# A nanobody against ribosome-binding factor A

The starting design was a nanobody (VHH) that lay against its target, ribosome-binding factor A from Spirochaetales, with a broad framework face as well as its three CDR loops. Every structure described here was computed, and every binding outcome is a prediction drawn from those structures, not a measurement.

Target: MGNFRLQKVEHQITQIVSELILKGEIKDHRVNSMLSISAVEVSRDLAYARIHISAFLKDRELGEAVEGLNSAAGFIQRQLGKRMRTRNTPKLTFVRDDGISKGFEVTQKLKELNVQQQEPGEDDPSGSDSHT

Starting design: QVQLVESGGGLVQAGGSLRLSCAASGITFSIYLMGWYRQAPGKERELVAGINLRGGSTYYADSVKGRFTISRDNAKNTVYLQMNSLKPEDTAVYYCAAKRFYGGGGDYWGQGTQVTVSS

Modelled complex:
Amino acid sequence: MGNFRLQKVEHQITQIVSELILKGEIKDHRVNSMLSISAVEVSRDLAYARIHISAFLKDRELGEAVEGLNSAAGFIQRQLGKRMRTRNTPKLTFVRDDGISKGFEVTQKLKELNVQQQEPGEDDPSGSDSHT
Amino acid sequence: QVQLVESGGGLVQAGGSLRLSCAASGITFSIYLMGWYRQAPGKERELVAGINLRGGSTYYADSVKGRFTISRDNAKNTVYLQMNSLKPEDTAVYYCAAKRFYGGGGDYWGQGTQVTVSS
């Protein structure tokens, strides 16, 4: 399969899992709406997906949340299958993402070079023209 | 294009109060989790407080619970940190951080505002 199909699947997984988290559909007390999906990596055969989780939580709470997500991975996989309407749904592994430290370093470097950061991903219609 | 600008820092005596503000531009603020970090000289940056998209959930470090309050005003694209009963150990540079709820690369950070609490 080409990269477009993998990217589409990764986007779908991101949207669906984020919605489950936001709506509180994952029944584990360690999982809450302070979590963010920073990346999804799907294997080329669509058999496995690694989902990177970040949050404004300290390391212990983030670790517990990731454990809660992995404990619910079967439920989440079944929800993906229903909503993506596919016969083959990847097995999910959730991992911690340390991207907060990297973002800080990049921001400091961009300030040293007098360069502004841009919002990643899809265009934000309300924010793309807002300059002050 | 993305800017987070902190304000409200300064020098204050122990027991005093400060209110930090962080104004965001260049993002759709309502889909961002917001947080405050601090870093004292020679120490690692630490998470102080976090708030979800609509303010229904918050997180506080144990060292600031009961003294600090995070809030947000999505109409003004601004997050706040009300700091009461300040202690000398609260002395640090305070950074505003924004994390897109999903699909983002790294986080966005402000330049920081100095808070100094004298004994």
């Amino acid at each position: 399969m080409g990269n477009f199909r993998l990217q589409k699947v990764e986007h779908q997984i991101t949207q669906i899992v984020s919605e489950l988290i936001l709506k509180g559909e994952i029944k584990d007390h360690r999982v809450n709406s302070m979590l963010s999906i920073s990346a999804v990596e799907v294997s080329r055969d669509l058999a496995y997906a690694r989902i990177h989780i970040s949050a404004f939580l300290k390391d212990r709470e983030l670790g517990e949340a990731v454990e809660g997500l992995n404990s619910a991975a079967g439920f989440i996989q079944r929800q993906l299958g229903k909503r993506m309407r596919t016969r083959n749904t990847p097995k999910l592994t959730f991992v911690r993402d340390d991207g907060i430290s990297k973002g800080f370093e990049v921001t400091q470097k961009l300030k040293e070079l007098n360069v502004q950061q841009q919002e990643p991903g899809e265009d934000d219609p309300s924010g793309s023209d807002s300059h002050t | 294009q993305v800017q987070l600008v902190e304000s409200g820092g300064g020098l204050v005596q122990a027991g005093g109060s400060l209110r930090l503000s962080c104004a965001a531009s260049g993002i759709t603020f309502s889909i961002y989790l917001m947080g405050w970090y601090r870093q004292a000289p020679g120490k690692e940056r630490e998470l102080v407080a976090g708030i979800n998209l609509r303010g229904g959930s918050t997180y506080y470090a144990d060292s600031v619970k009961g003294r600090f309050t995070i809030s947000r005003d999505n109409a003004k694209n601004t997050v706040y940190l009300q700091m009461n009963s300040l202690k000398p150990e609260d002395t640090a540079v305070y950074y505003c951080a924004a994390k897109r709820f999903y699909g983002g690369g790294g986080d966005y950070w402000g330049q920081g505002t100095q808070v100094t609490v004298s004994s």

Residues are numbered sequentially along each chain, not by an antibody scheme.

The target's F56 sat among the binder's L33, Y37, L47, A97 and K99. Binder W109 rested on the target helix bearing I100 and F104, while F101, in CDR3, met target S18 and L22 on another helix. CDR2 touched the target loop at S33 and M34, and binder V2, I27, Y32 and Y108 lined the target's tail around E119. This design was the first lead.

## Round 1: L33K

As a result of L33K, much of the predicted affinity was lost. The CDR1 leucine had rested against target F56, and the lysine variant could not be placed reliably on the target. A charge was probably costly beside this enclosed aromatic ring.

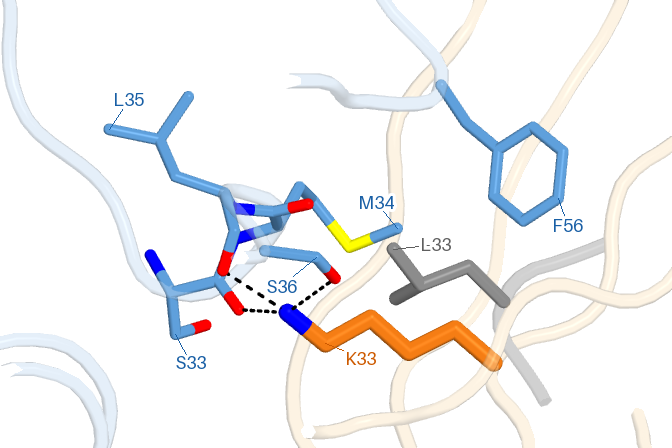
Binder edit L33K, with the old side chain in gray, the new one in orange, and target S33 to S36 and F56 in blue. In every panel, a dashed line is a polar contact in that particular model; some don't hold up in repeat predictions, and the text doesn't count them.

## Round 2: Y32K and A98L

Once Y32K and A98L were made, the modelled interaction was severely undermined. Binder position 32 exchanged its packing against target E119 for a hydrogen bond to the backbone of target L35, while position 98 still only grazed target F56. The binder shifted, and its K99 lost contact with target S36. Either edit could have been responsible.

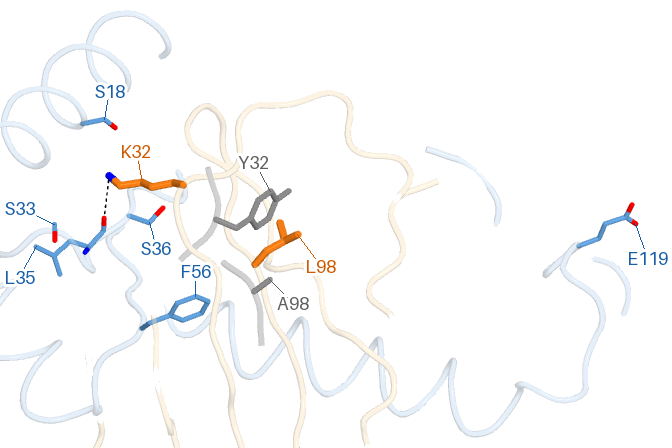
Y32K and A98L, shown with target L35, S36, F56 and E119.

## Round 3: F101L and D107I

With F101L and D107I, the predicted association deteriorated sharply. Binder L101 kept target S18 but lost L22 and the hydrogen bond to S36, and position 107 moved from target I100 to F56. Binder K99 also withdrew from target S54 and A55. CDR3 may have fitted less well overall, though the two contributions could not be separated.

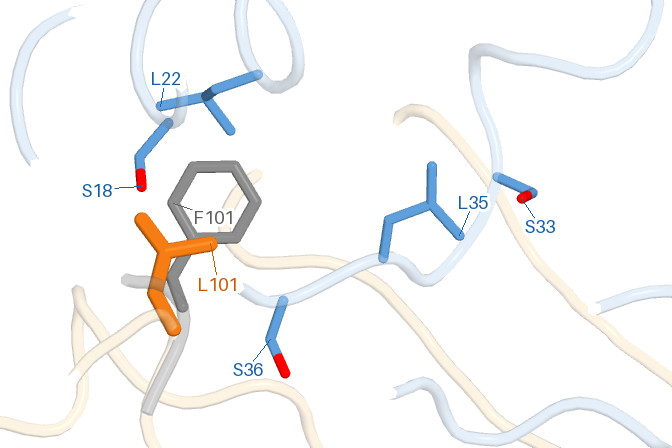
F101L beside target S18, L22 and S36.

## Round 4: Y32F

No appreciable effect on affinity was expected from Y32F. Without its hydroxyl, the binder's ring no longer stayed in contact with target E119, and the backbone of binder F101 lost its hydrogen bond to target S36. Both contacts therefore appeared dispensable. The edit was not kept.

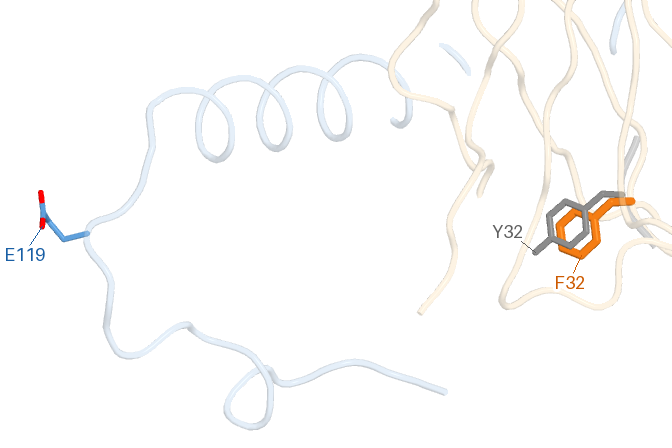
Y32F, shown with target E119.

## Round 5: G50R

Here G50R greatly lowered predicted binding. The CDR2 glycine had been just within reach of target M34 and F56, and the arginine variant had no dependable pose. A long, charged side chain probably could not fit so near these hydrophobic groups.

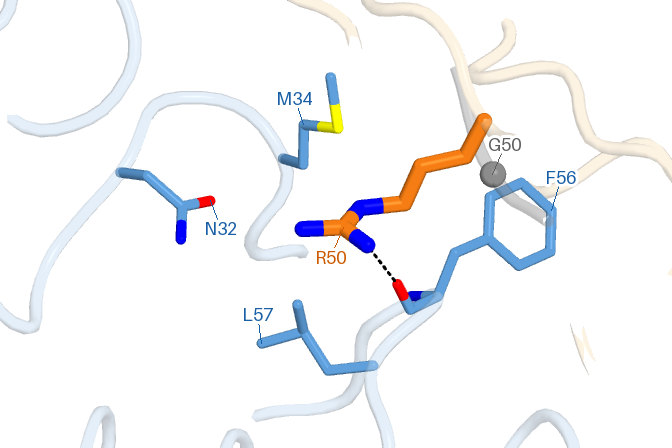
G50R near target N32, M34, F56 and L57.

## Round 6: G35H

As a variant of the current lead, G35H was predicted to be a far weaker binder. Binder G35 had only brushed target F56, yet histidine left the complex without a well-defined arrangement. The glycine's likely contribution was the space it left for the target's ring.

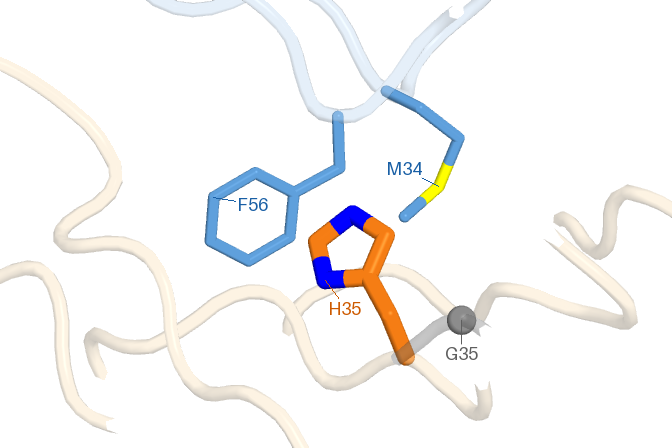
G35H beside target M34 and F56.

## Round 7: G26S

As a result of G26S, computed affinity was neither gained nor lost. A marginal contact with target E119 disappeared and the pose moved: binder L33 reached target M34, while binder R45 and Y95 left target F104. These changes may have offset one another, and the starting design remained the current lead.

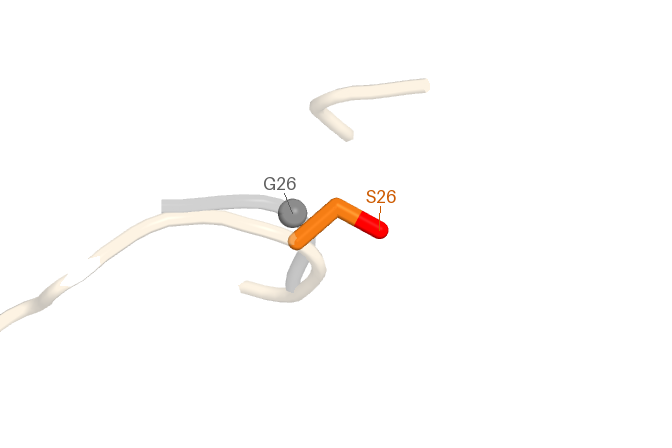
G26S, with the old binder laid onto the new pose and no target residue near enough to draw.

## Round 8: F101I

Once F101I was made, the predicted interaction was preserved at about the level of the current lead. Isoleucine gave up the ring's packing against target S18 and L22 but retained the backbone hydrogen bonds to target S36 and I37. A β-branched residue favors an extended backbone, which may have compensated for the lost packing. The edit was not adopted.

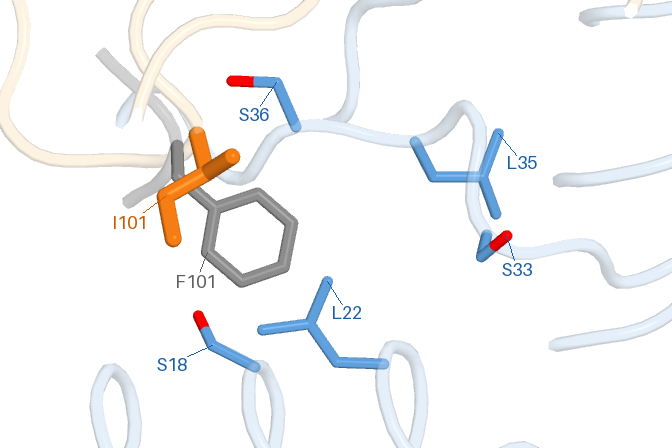
F101I with target S18, L22 and S36.

## Round 9: K99G

The predicted effect of K99G on affinity was strongly detrimental. The binder's lysine had stretched along target S36, S54, A55, F56 and I100, hydrogen-bonding to S54, and without it no reliable pose emerged. Glycine probably both removed a wall of the pocket around target F56 and loosened CDR3.

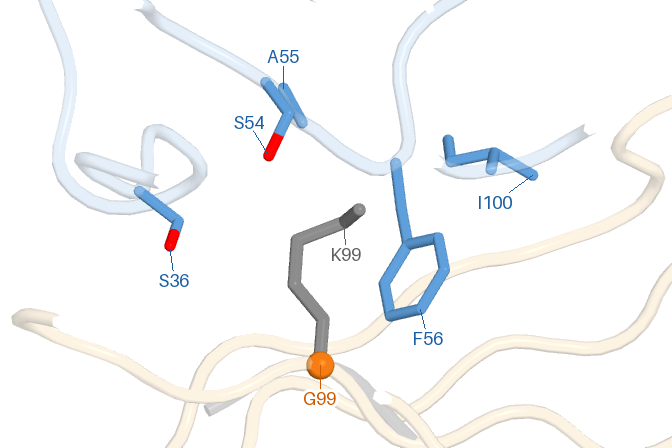
K99G laid onto the earlier design's pose, with target S36, S54, A55, F56 and I100.

## Round 10: A97V and D107F

With A97V and D107F, the modelled association improved. Binder V97 kept the contact with target F56, now with a larger hydrophobic group. Whereas binder D107 had touched target I100, F107 lay over target G99 and G103, where the absence of side chains lets a flat ring approach the helix closely.

Elsewhere, binder R100 reached target P120, and binder K99 lost its contacts with target S54 and A55, including the hydrogen bond. Better nonpolar packing plausibly outweighed that loss, although neither edit could be credited alone. The double variant became the current lead.

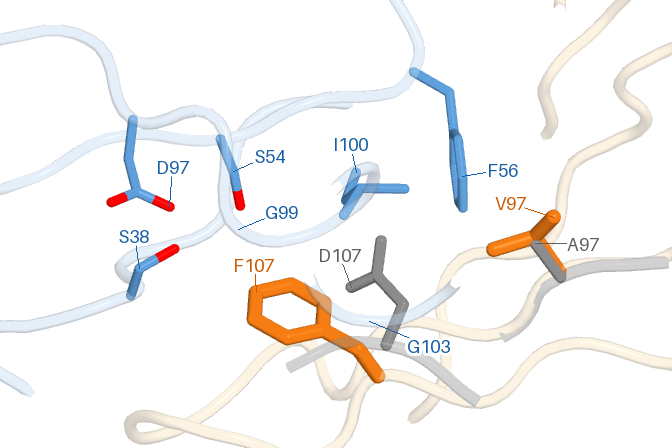
A97V and D107F with target F56, G99, I100 and G103.

## Round 11: G35P

Here G35P lowered computed binding drastically. The glycine had lightly touched target F56, and the proline variant found no trustworthy placement. Proline adds bulk and removes a backbone NH, so it may have distorted the binder's strand as well as crowding the target's ring. Like histidine, it suggested that this position needed to stay small.

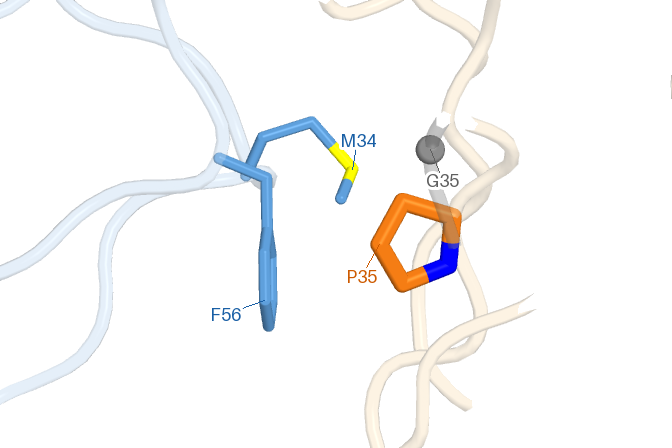
G35P next to target M34 and F56.

## Round 12: I31N

As a variant of the current lead, I31N was predicted to be about equally effective. Neither residue made a lasting contact with the target, which probably explained why a polar group could replace a hydrophobic one. Binder F101 gained a contact with target S36 without evident benefit, and I31 was retained.

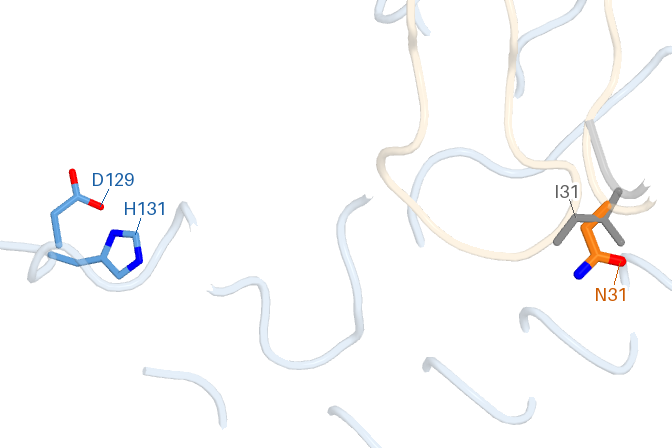
I31N, shown with target D129 and H131.

## Round 13: F101L

As a result of F101L, this time made alone, predicted affinity was lost. In the current lead, the ring covered target S18, I21 and L22, whereas leucine only skimmed that helix and target L35 to I37. Leucine apparently filled the site less well. Isoleucine had been tolerated in the starting design, so the cost of losing the ring probably depended on side-chain shape or on the surrounding CDR3.

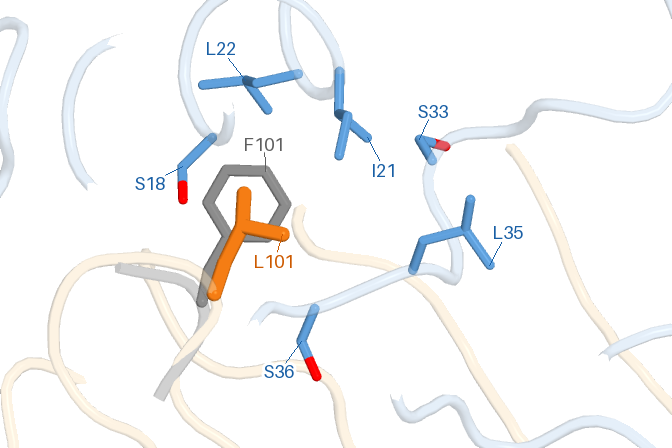
F101L facing target S18, I21 and L22.

## Round 14: G50S and F101L

Once G50S and F101L were made, the computed interaction was badly undermined. Binder S50 pressed against target F56 and hydrogen-bonded to its backbone, while L101 held target L22 but lost S18 and I21. Further contacts appeared, including a hydrogen bond from binder Y59 to target E61, although binder R100 left target P120.

The contacts did not explain so large a loss. Since it exceeded that of F101L alone, serine probably carried its own cost, perhaps by crowding target F56.

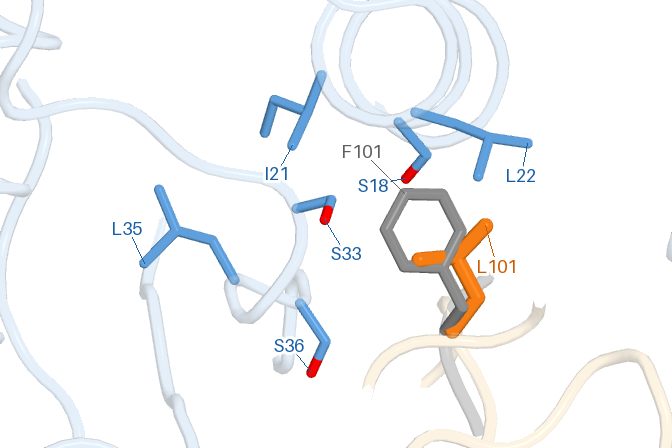
F101L among target S18, I21, L22 and S36.

## Round 15: S57E

The predicted effect of S57E on affinity was beneficial. The CDR2 serine had simply leaned on target M34. Glutamate kept that contact and added hydrogen bonds to the backbone and side chain of target S33. Its greater length probably brought the carboxylate within reach of the loop's donors while its methylene groups stayed against the methionine. The edit joined A97V and D107F in the current lead.

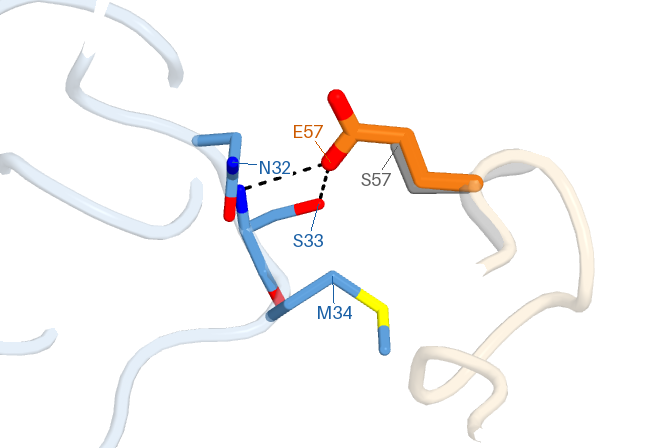
S57E beside target N32, S33 and M34.

## Round 16: Y32H

With Y32H, the modelled association seemed to hold. In the current lead, binder Y32 formed a hydrogen bond to target E119, and histidine, also able to donate one, did the same. Tyrosine was kept.

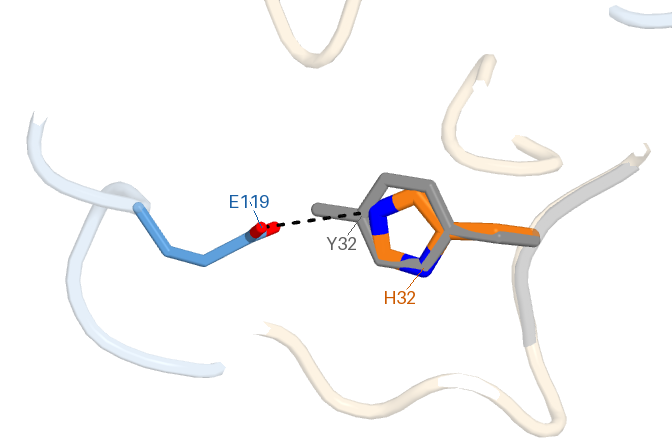
Y32H with target E119.

## Round 17: L33R and F107I

Here L33R and F107I lowered predicted binding. Arginine preserved the packing against target M34 and F56 and added hydrogen bonds to target S36 and the backbone of S33 and L35. Binder I107 stayed on target G99 and I100 but lost G103. Binder F101 also left target S18, and binder G110 lost its hydrogen bond to target K111.

The added polar contacts did not yield a net gain. Partial burial of a charge, poorer coverage of the helix, or both could have been the cause.

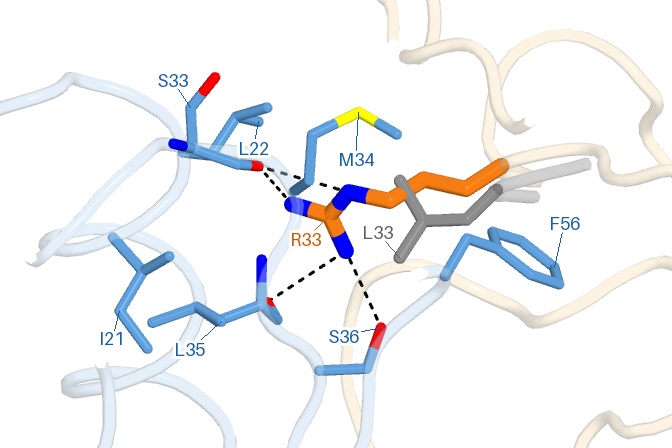
L33R with target S33, M34, L35, S36 and F56.

## Round 18: V97L

As a variant of the current lead, V97L was predicted to be a weaker binder. Leucine touched target I100 as well as F56, but the salt bridge from binder R100 to target E119 was lost, as was the hydrogen bond from binder G110 to target K111. The larger side chain may have overfilled the pocket and disturbed contacts farther away. Valine was retained.

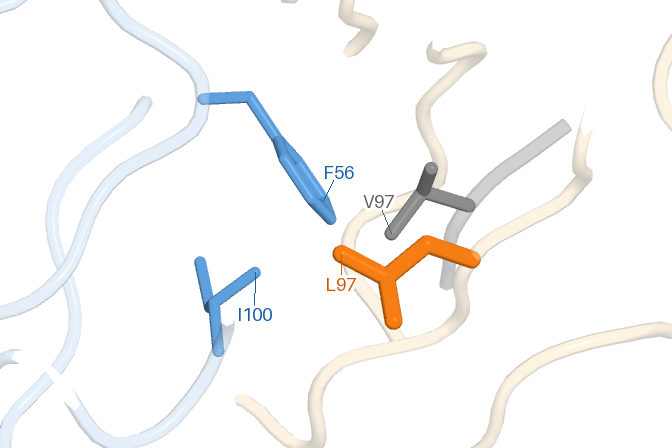
V97L against target F56 and I100.

## The resulting design

The best design carried A97V, D107F and S57E, and was predicted to bind far better than the starting nanobody, with a confidently modelled interface.

Final design: QVQLVESGGGLVQAGGSLRLSCAASGITFSIYLMGWYRQAPGKERELVAGINLRGGETYYADSVKGRFTISRDNAKNTVYLQMNSLKPEDTAVYYCVAKRFYGGGGFYWGQGTQVTVSS

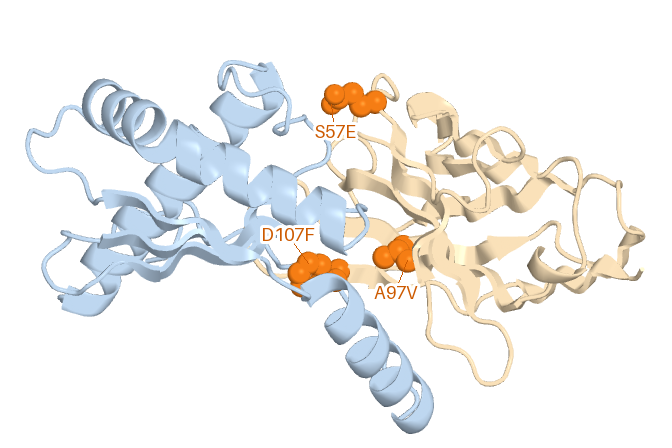
The whole final complex, with the target in pale blue, the binder in pale orange, and the side chains from S57E, A97V and D107F as orange spheres.

## What the target wants from a binder

The predictions favored, above all, a snug pocket for target F56, lined by binder L33, Y37, L47, V97 and the long side chain of K99, with glycines at 35 and 50 apparently leaving room. Around that center they favored aromatic cover on the target's helices: binder F107, introduced together with V97, over target G99 and G103; binder W109 against target I100 and F104; and binder F101 against target S18, I21 and L22. At binder position 57 they favored glutamate, an acceptor long enough to reach target S33.

Binder positions 26, 31 and 32 tolerated the single substitutions tried but offered no predicted gain. The predictions argued against adding bulk at binder 35 or 50, removing the side chain at 99, placing leucine at 97 or 101, and probably any positive charge at 33. Near target F56, they favored keeping the fit over adding contacts.